The target is a DUF4176 domain-containing protein from Clostridium.

Target sequence: MVKLLPLGSVVIIDTEKSEKILIVGRLVRKDIDSNVFDYCGVRAPLGLNGEELVMFNHEDVKRLMFVGFQDEDELVYSATITKQREDVKKNNTKY

Starting nanobody (both chains are numbered sequentially): EVQLVESGGGLVQPGGSLRLSCAASGFTFDYYFMSWVRQAPGKGLEWVATIKLDGSSTDYVDSVQGRFTISRDNAKKSLYLQMNSLRAEDTAVYYCARVAEGSGSDYYEFDKRGQGTLVTVSS

Here is the predicted structure of the unmutated complex.
């Protein structure tokens, strides 16, 4: 089972520009009929600046710049996210 | 406290195989790139291989490419190195290392490593 990075993590993802992304969401989709992405984020250091959120998957992480905050609440929620991700991947495989 | 404990080293003839293991504790193993590094007698540390978070991408020093395979099991918090077609120049102490945050692409920095396991390839 894949454990997704905590919110607030900073990564470089595999794009032409080697973008540096601050993770602000996990298991997100653009609409009800689209695939679920593992992550969404904003470009660091710009942050929320009116541009579209960057959607990407766990395998797109090229560098780990910073691991986000891990407290008891995150540990509990991370278990929920991990199970939900497995369910989403299973359903996507069916289709 | 972060701990990395290597095992599986030993004496092997040229052309032989060994599988090294590393048990990790004290941190969220899933969130870190992990590496094997080695130190031959009288030499400095040499980077051997690195594996990304879910095992989807690996990178190797040229001298071991095609002979060594790095892998990880995040559920068991374990890192592995399968070494095939061993040569005398592979004789070294092998260390499991955690890749420091912010390093990568050009070179790897390591913020934790274990005590090592000795591999001797003797002809």
């Amino acid at each position: 089972m894949v454990k997704l990075l905590p919110l607030g993590s900073v990564v470089i993802i595999d794009t032409e520009k080697s973008e540096k992304i601050l993770i602000v969401g996990r298991l997100v989709r653009k609409d009800i009929d689209s695939n679920v992405f593992d992550y969404c984020g904003v470009r660091a250091p710009l942050g929320l600046n009116g541009e579209e959120l960057v959607m990407f998957n766990h395998e797109d992480v090229k560098r780990l710049m910073f691991v986000g905050f891990q407290d008891e609440d995150e540990l509990v929620y991370s278990a929920t996210i991990t199970k939900q991700r497995e369910d989403v991947k299973k359903n996507n495989t069916k289709y | 406290e972060v701990q990395l404990v290597e095992s599986g080293g030993g004496l092997v003839q040229p052309g032989g195989s060994l599988r090294l293991s590393c048990a990790a504790s004290g941190f969220t193993f899933d969130y870190y790139f992990m590496s094997w590094v080695r130190q031959a007698p009288g030499k400095g540390l040499e980077w051997v291989a690195t594996i990304k978070l879910d095992g989807s991408s690996t990178d190797y020093v040229d001298s071991v490419q095609g002979r060594f395979t790095i892998s990880r099991d995040n559920a068991k918090k374990s890192l592995y190195l399968q070494m095939n077609s061993l040569r005398a120049e592979d004789t070294a102490v092998y260390y499991c290392a955690r890749v420091a945050e912010g390093s990568g692409s050009d070179y790897y920095e390591f913020d934790k490593r274990g005590q090592g396991t000795l591999v001797t390839v003797s002809s």

All structures and changes in binding described here are computed, not measured.

The first variant changes the binder's tyrosine 107 to histidine, at a CDR3 position with no stable target contact. The predicted result is an improvement on the starting design. His107 also stays off the target, but binder Glu101 now packs against target Phe66 and binder Asp106 forms a salt bridge with target Arg63, suggesting an indirect effect on the loop. This variant becomes the template, the best design so far, on which further replacements are made.

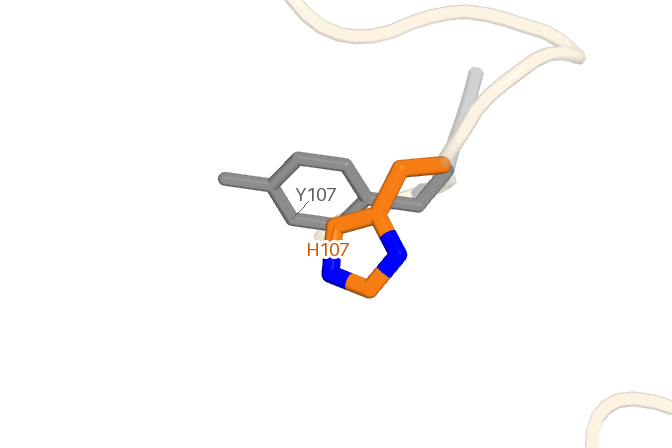
Tyrosine 107 to histidine, old side chain gray and new orange; target residues, blue in close-ups, are too distant to appear here. Only one of the repeated predictions is pictured each time, with dashes for its possible hydrogen bonds; the text follows the consensus of the predictions, so the two can differ.

The next variant combines tyrosine 31 to phenylalanine in CDR1 with glutamate 101 to serine and serine 103 to proline in CDR3. Tyr31 lies among target Lys3, Leu4, Leu5, Pro6, Val67 and Gln70. Tyr31 and Glu101 hydrogen-bond to the target backbone at Leu4 and Val67, respectively, while Ser103 grazes Arg63. Following these replacements, predicted binding is far worse than the template's. No reliable pose emerges. Losing both hydrogen-bonding groups could be responsible, as could a proline-stiffened loop.

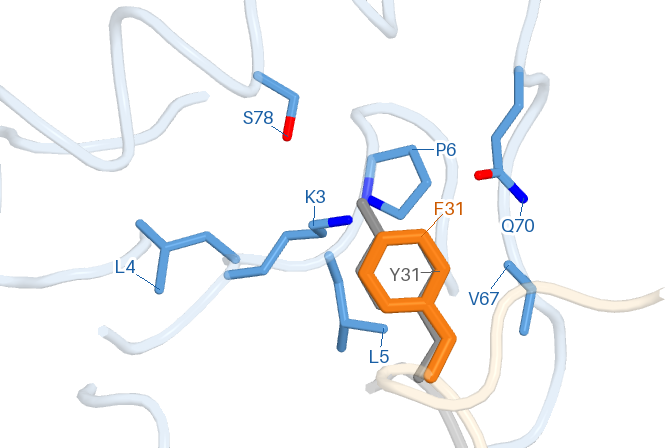
Tyrosine 31 to phenylalanine, near target Leu4, Pro6 and Val67.

In CDR2, lysine 52 to tyrosine is paired with threonine 58 to alanine. Lys52 rests against target Lys62, whereas Thr58 has no lasting contact. This pair is predicted to outperform the template and is carried forward. Tyr52 still meets Lys62, while binder Phe33 gains target Leu64 and Glu101 gains target Met65. An aromatic ring plausibly suits the long Lys62 side chain better than another positive charge does.

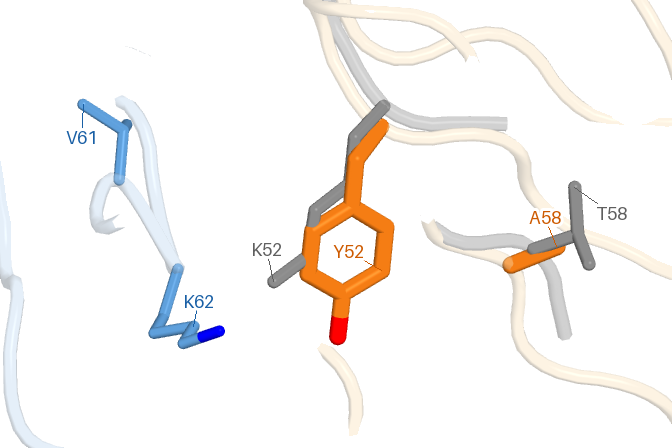
Lysine 52 to tyrosine and threonine 58 to alanine, with target Val61 and Lys62.

Aspartate 106 to proline alters the CDR3 residue that pairs with target Arg63. The predicted result is a large setback. Pro106 makes no stable contact, and binder Glu101 loses target Met65. The salt bridge disappears with nothing in its place, and proline may also distort the loop.

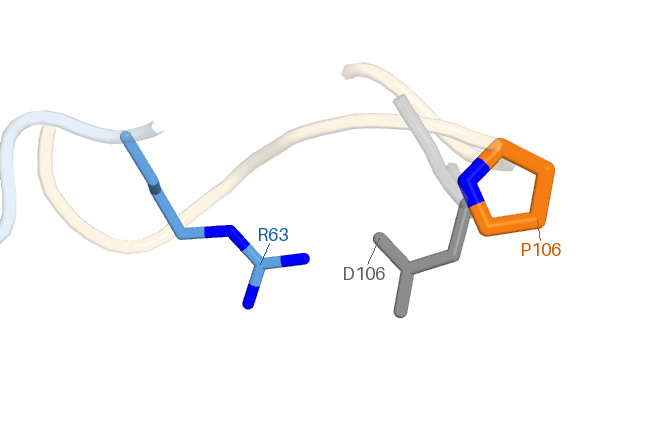
Aspartate 106 to proline, with target Arg63.

Glycine 104 to alanine adds a methyl group where CDR3 brushes target Arg63. Following this replacement, the target is expected to be bound less well than by the template. Ala104 remains marginal, but the Asp106 salt bridge is lost, as is binder Tyr32's contact with target Leu64. A shift in loop shape is a possible cause.

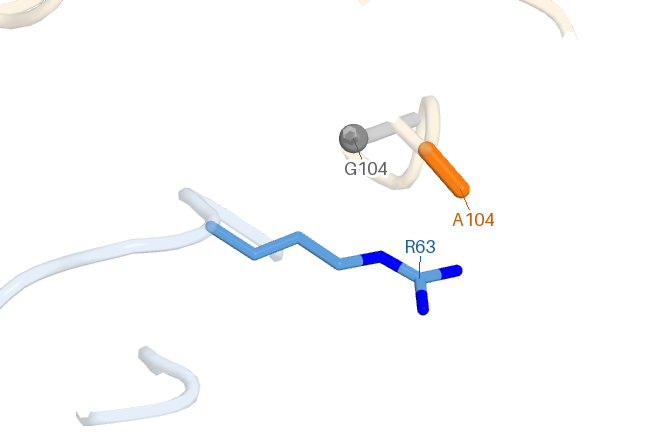
Glycine 104 to alanine, with target Arg63.

Glycine 104 to aspartate and serine 105 to leucine change neighbors that only skim target Arg63. In the model, this pair underperforms the template. Both new residues make backbone hydrogen bonds to Arg63, Leu105 packs against it and target Ile12, and binder Gly102 pairs with the backbone of target Met65. The loss of the Asp106 salt bridge and of Glu101's contact with Met65 may offset these gains, though the contacts do not clearly explain the result.

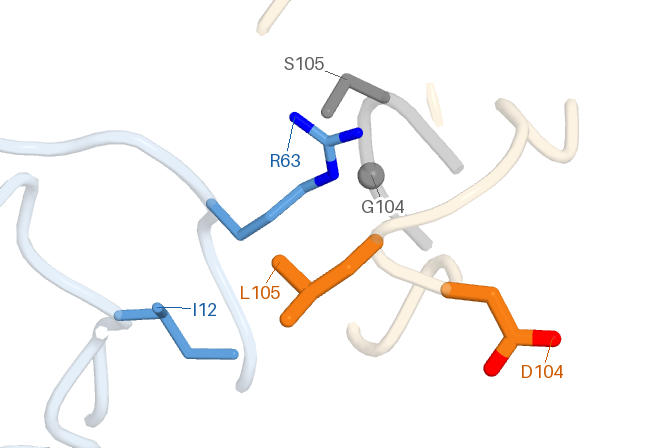
Glycine 104 to aspartate and serine 105 to leucine, with target Ile12 and Arg63, the old binder superposed on the new pose.

Another variant changes tyrosine 31 to threonine, phenylalanine 33 to tryptophan and leucine 53 to arginine. Tyr31 bonds to target Leu4, Phe33 in CDR1 covers target Val61 through Leu64, and Leu53 in CDR2 touches target Leu5, His58 and Val61. The computed result is a major setback. The binder cannot be placed with confidence. Altered size and added charge probably disrupt this packing, but no single replacement can be blamed.

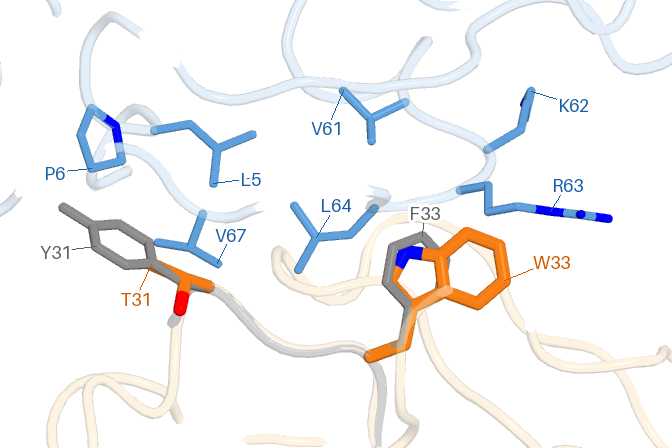
Tyrosine 31 to threonine and phenylalanine 33 to tryptophan, superposed on the earlier pose, near target Leu5, Pro6 and Val61 through Leu64.

Tyrosine 52 to lysine restores the original residue beside target Lys62. Following this reversal, predicted binding is weaker than the template's. Lys52 hydrogen-bonds to the backbone of target Val61, but binder Phe33 loses Val61 and Leu64. Because Ala58 is retained, the comparison shows that Tyr52 itself contributes, perhaps partly by helping to seat Phe33.

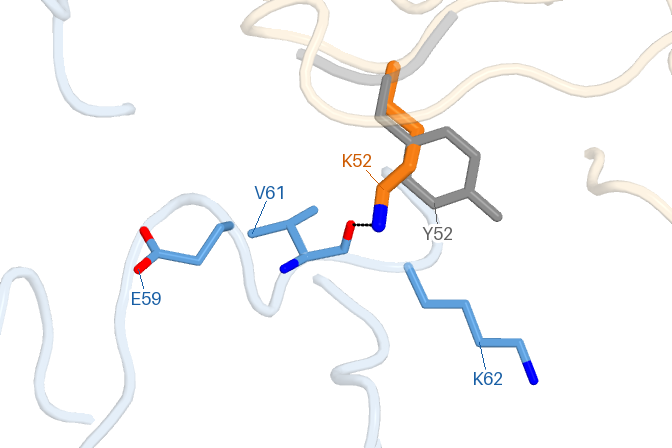
Tyrosine 52 to lysine, with target Glu59, Val61 and Lys62.

Tyrosine 31 to proline, serine 105 to glutamine and aspartate 106 to glutamate affect, respectively, the bond to target Leu4, a light touch on target Arg63 and the salt bridge to it. The set is predicted to fall far short of the template. No dependable pose is found. Proline lacks both the aromatic ring and the hydroxyl, although the CDR3 replacements may also matter.

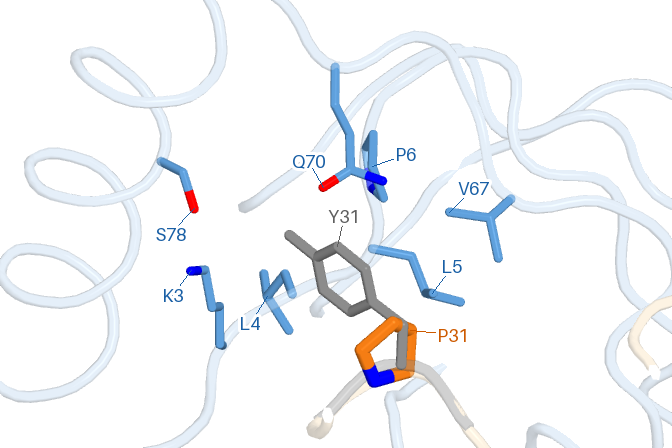
Tyrosine 31 to proline, superposed on the earlier pose, near target Leu4, Pro6 and Val67.

Tyrosine 31 to lysine changes only the residue lying against target Lys3, Leu5, Pro6, Val67 and Gln70. The predicted result is a severe setback. This replacement alone leaves the pose uncertain. A flexible, charged chain is probably a poor substitute for a ring on a largely nonpolar patch bordered by Lys3.

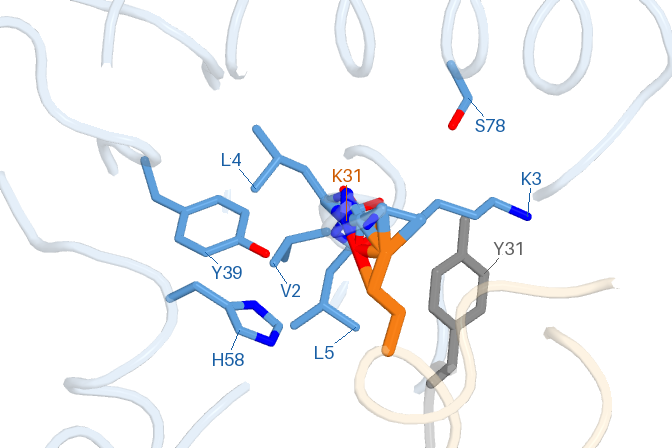
Tyrosine 31 to lysine, near target Lys3, Leu4 and Leu5.

Tyrosine 32 to valine comes with serine 103 to methionine. Tyr32 in CDR1 contacts target Leu64 and Val67, while Ser103 hardly reaches Arg63. Following these replacements, modelled binding is much poorer than the template's. There is no trustworthy pose. Valine may be too short for those hydrophobic residues, or methionine may crowd CDR3.

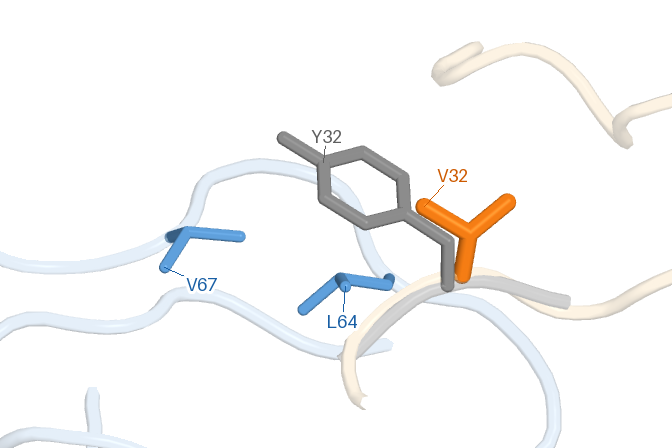
Tyrosine 32 to valine, with target Leu64 and Val67.

Tyrosine 31 to phenylalanine is next joined by glutamate 101 to lysine. Both old residues hydrogen-bond to the target backbone, and Glu101 also lies along target Leu64, Met65 and Phe66. The pair is computed to underperform the template by a wide margin. Phe31 keeps the ring's packing but not the bond to Leu4, Lys101 makes only glancing contacts, and binder Tyr32 loses Leu64. Packing at position 31 thus seems insufficient, though the two replacements' costs cannot be separated.

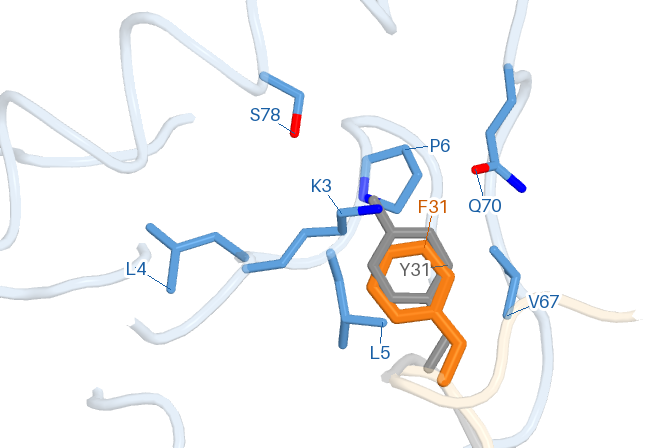
Tyrosine 31 to phenylalanine, near target Lys3 through Pro6, Val67 and Gln70.

Serine 103 to glycine, glycine 104 to aspartate and serine 105 to leucine rework the CDR3 stretch that skims target Arg63. The predicted result is an improvement, and all three enter the template. Asp104 and Leu105 make backbone hydrogen bonds to Arg63, Leu105 packs against target Ile12, Ser18 and Arg63, and Gly102 pairs with the Met65 backbone, although the Asp106 salt bridge is lost. Only Gly103 distinguishes this variant from the earlier, unfavorable Asp104 and Leu105 pair. Its flexibility may let the loop form these contacts with less strain.

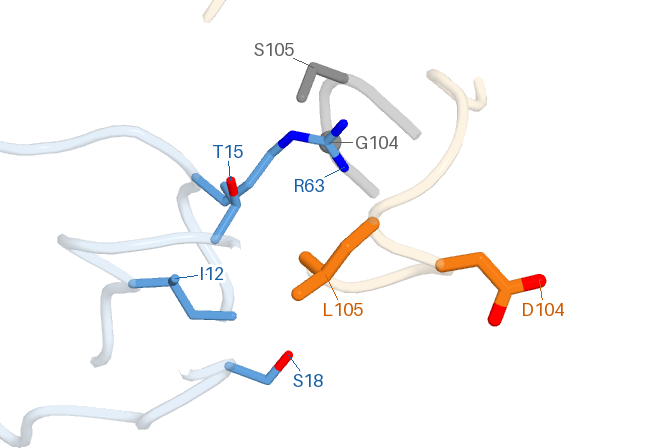
Glycine 104 to aspartate and serine 105 to leucine, with target Ile12, Thr15, Ser18 and Arg63, the old binder superposed on the new pose.

Tyrosine 31 to tryptophan enlarges the residue bonded to target Leu4, and glycine 103 to serine restores a side chain near target Met65. Following these replacements, expected binding is far weaker than the template's. The pose is unresolved. Tryptophan may not fit tyrosine's site, and serine probably removes useful flexibility.

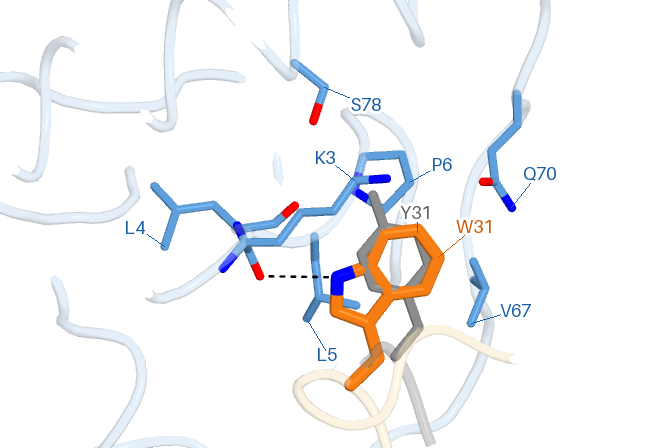
Tyrosine 31 to tryptophan, near target Leu4, Pro6 and Val67.

Threonine 28 to histidine and tyrosine 31 to aspartate in CDR1 accompany aspartate 54 to asparagine in CDR2. Thr28 hydrogen-bonds to target Gln70, Tyr31 bonds to Leu4, and Asp54 sits against the like-charged target Glu59. The set is predicted to rank far below the template. No convincing pose results. Any relief of repulsion is probably outweighed by the CDR1 replacements, given the sensitivity of position 31.

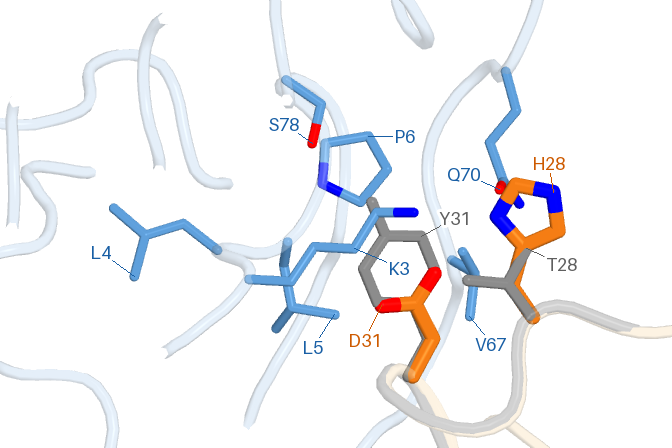
Tyrosine 31 to aspartate and threonine 28 to histidine, superposed on the earlier pose, near target Leu4, Val67 and Gln70.

Phenylalanine 33 to leucine is combined with glycine 103 to isoleucine and leucine 105 to threonine. Phe33 spans target Val61 through Leu64, Gly103 grazes Met65, and Leu105 meets Ile12, Ser18 and Arg63. The modelled result is a large setback. All three new residues scarcely reach the target, binder Asp104 loses its bond to Arg63, and Leu53 loses target Leu5. Reduced packing and a stiffer loop may both contribute.

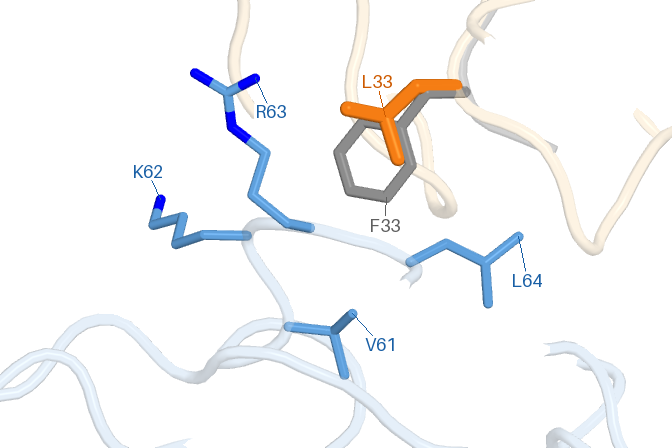
Phenylalanine 33 to leucine, with target Val61, Lys62, Arg63 and Leu64.

The best design carries Tyr52, Ala58, Gly103, Asp104, Leu105 and His107. It has a confident pose and is predicted to bind far better than the starting nanobody.

Final sequence: EVQLVESGGGLVQPGGSLRLSCAASGFTFDYYFMSWVRQAPGKGLEWVATIYLDGSSADYVDSVQGRFTISRDNAKKSLYLQMNSLRAEDTAVYYCARVAEGGDLDHYEFDKRGQGTLVTVSS

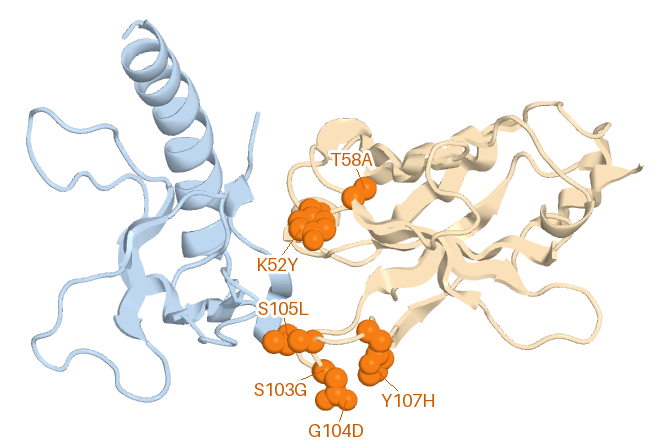
The final complex, target pale blue and binder pale orange, with side chains that differ from the start as orange spheres.

The predictions favor tyrosine at binder position 31, with a ring for the patch around target Leu5, Pro6 and Val67 and a hydroxyl for the Leu4 backbone. They favor aromatic residues at 32, 33 and 52 along target Val61 through Leu64, with hydrophobic Leu53 nearby, although only position 52 among these is tested alone. In CDR3, they favor Glu101 and Gly102 bonding to the target backbone, and a flexible Gly103 accompanying Asp104 and Leu105 at target Arg63 and Ile12. His107 appears to help indirectly. They argue against replacing Tyr31, placing lysine at 52 or proline at 106, and judging a loop by its added contacts alone.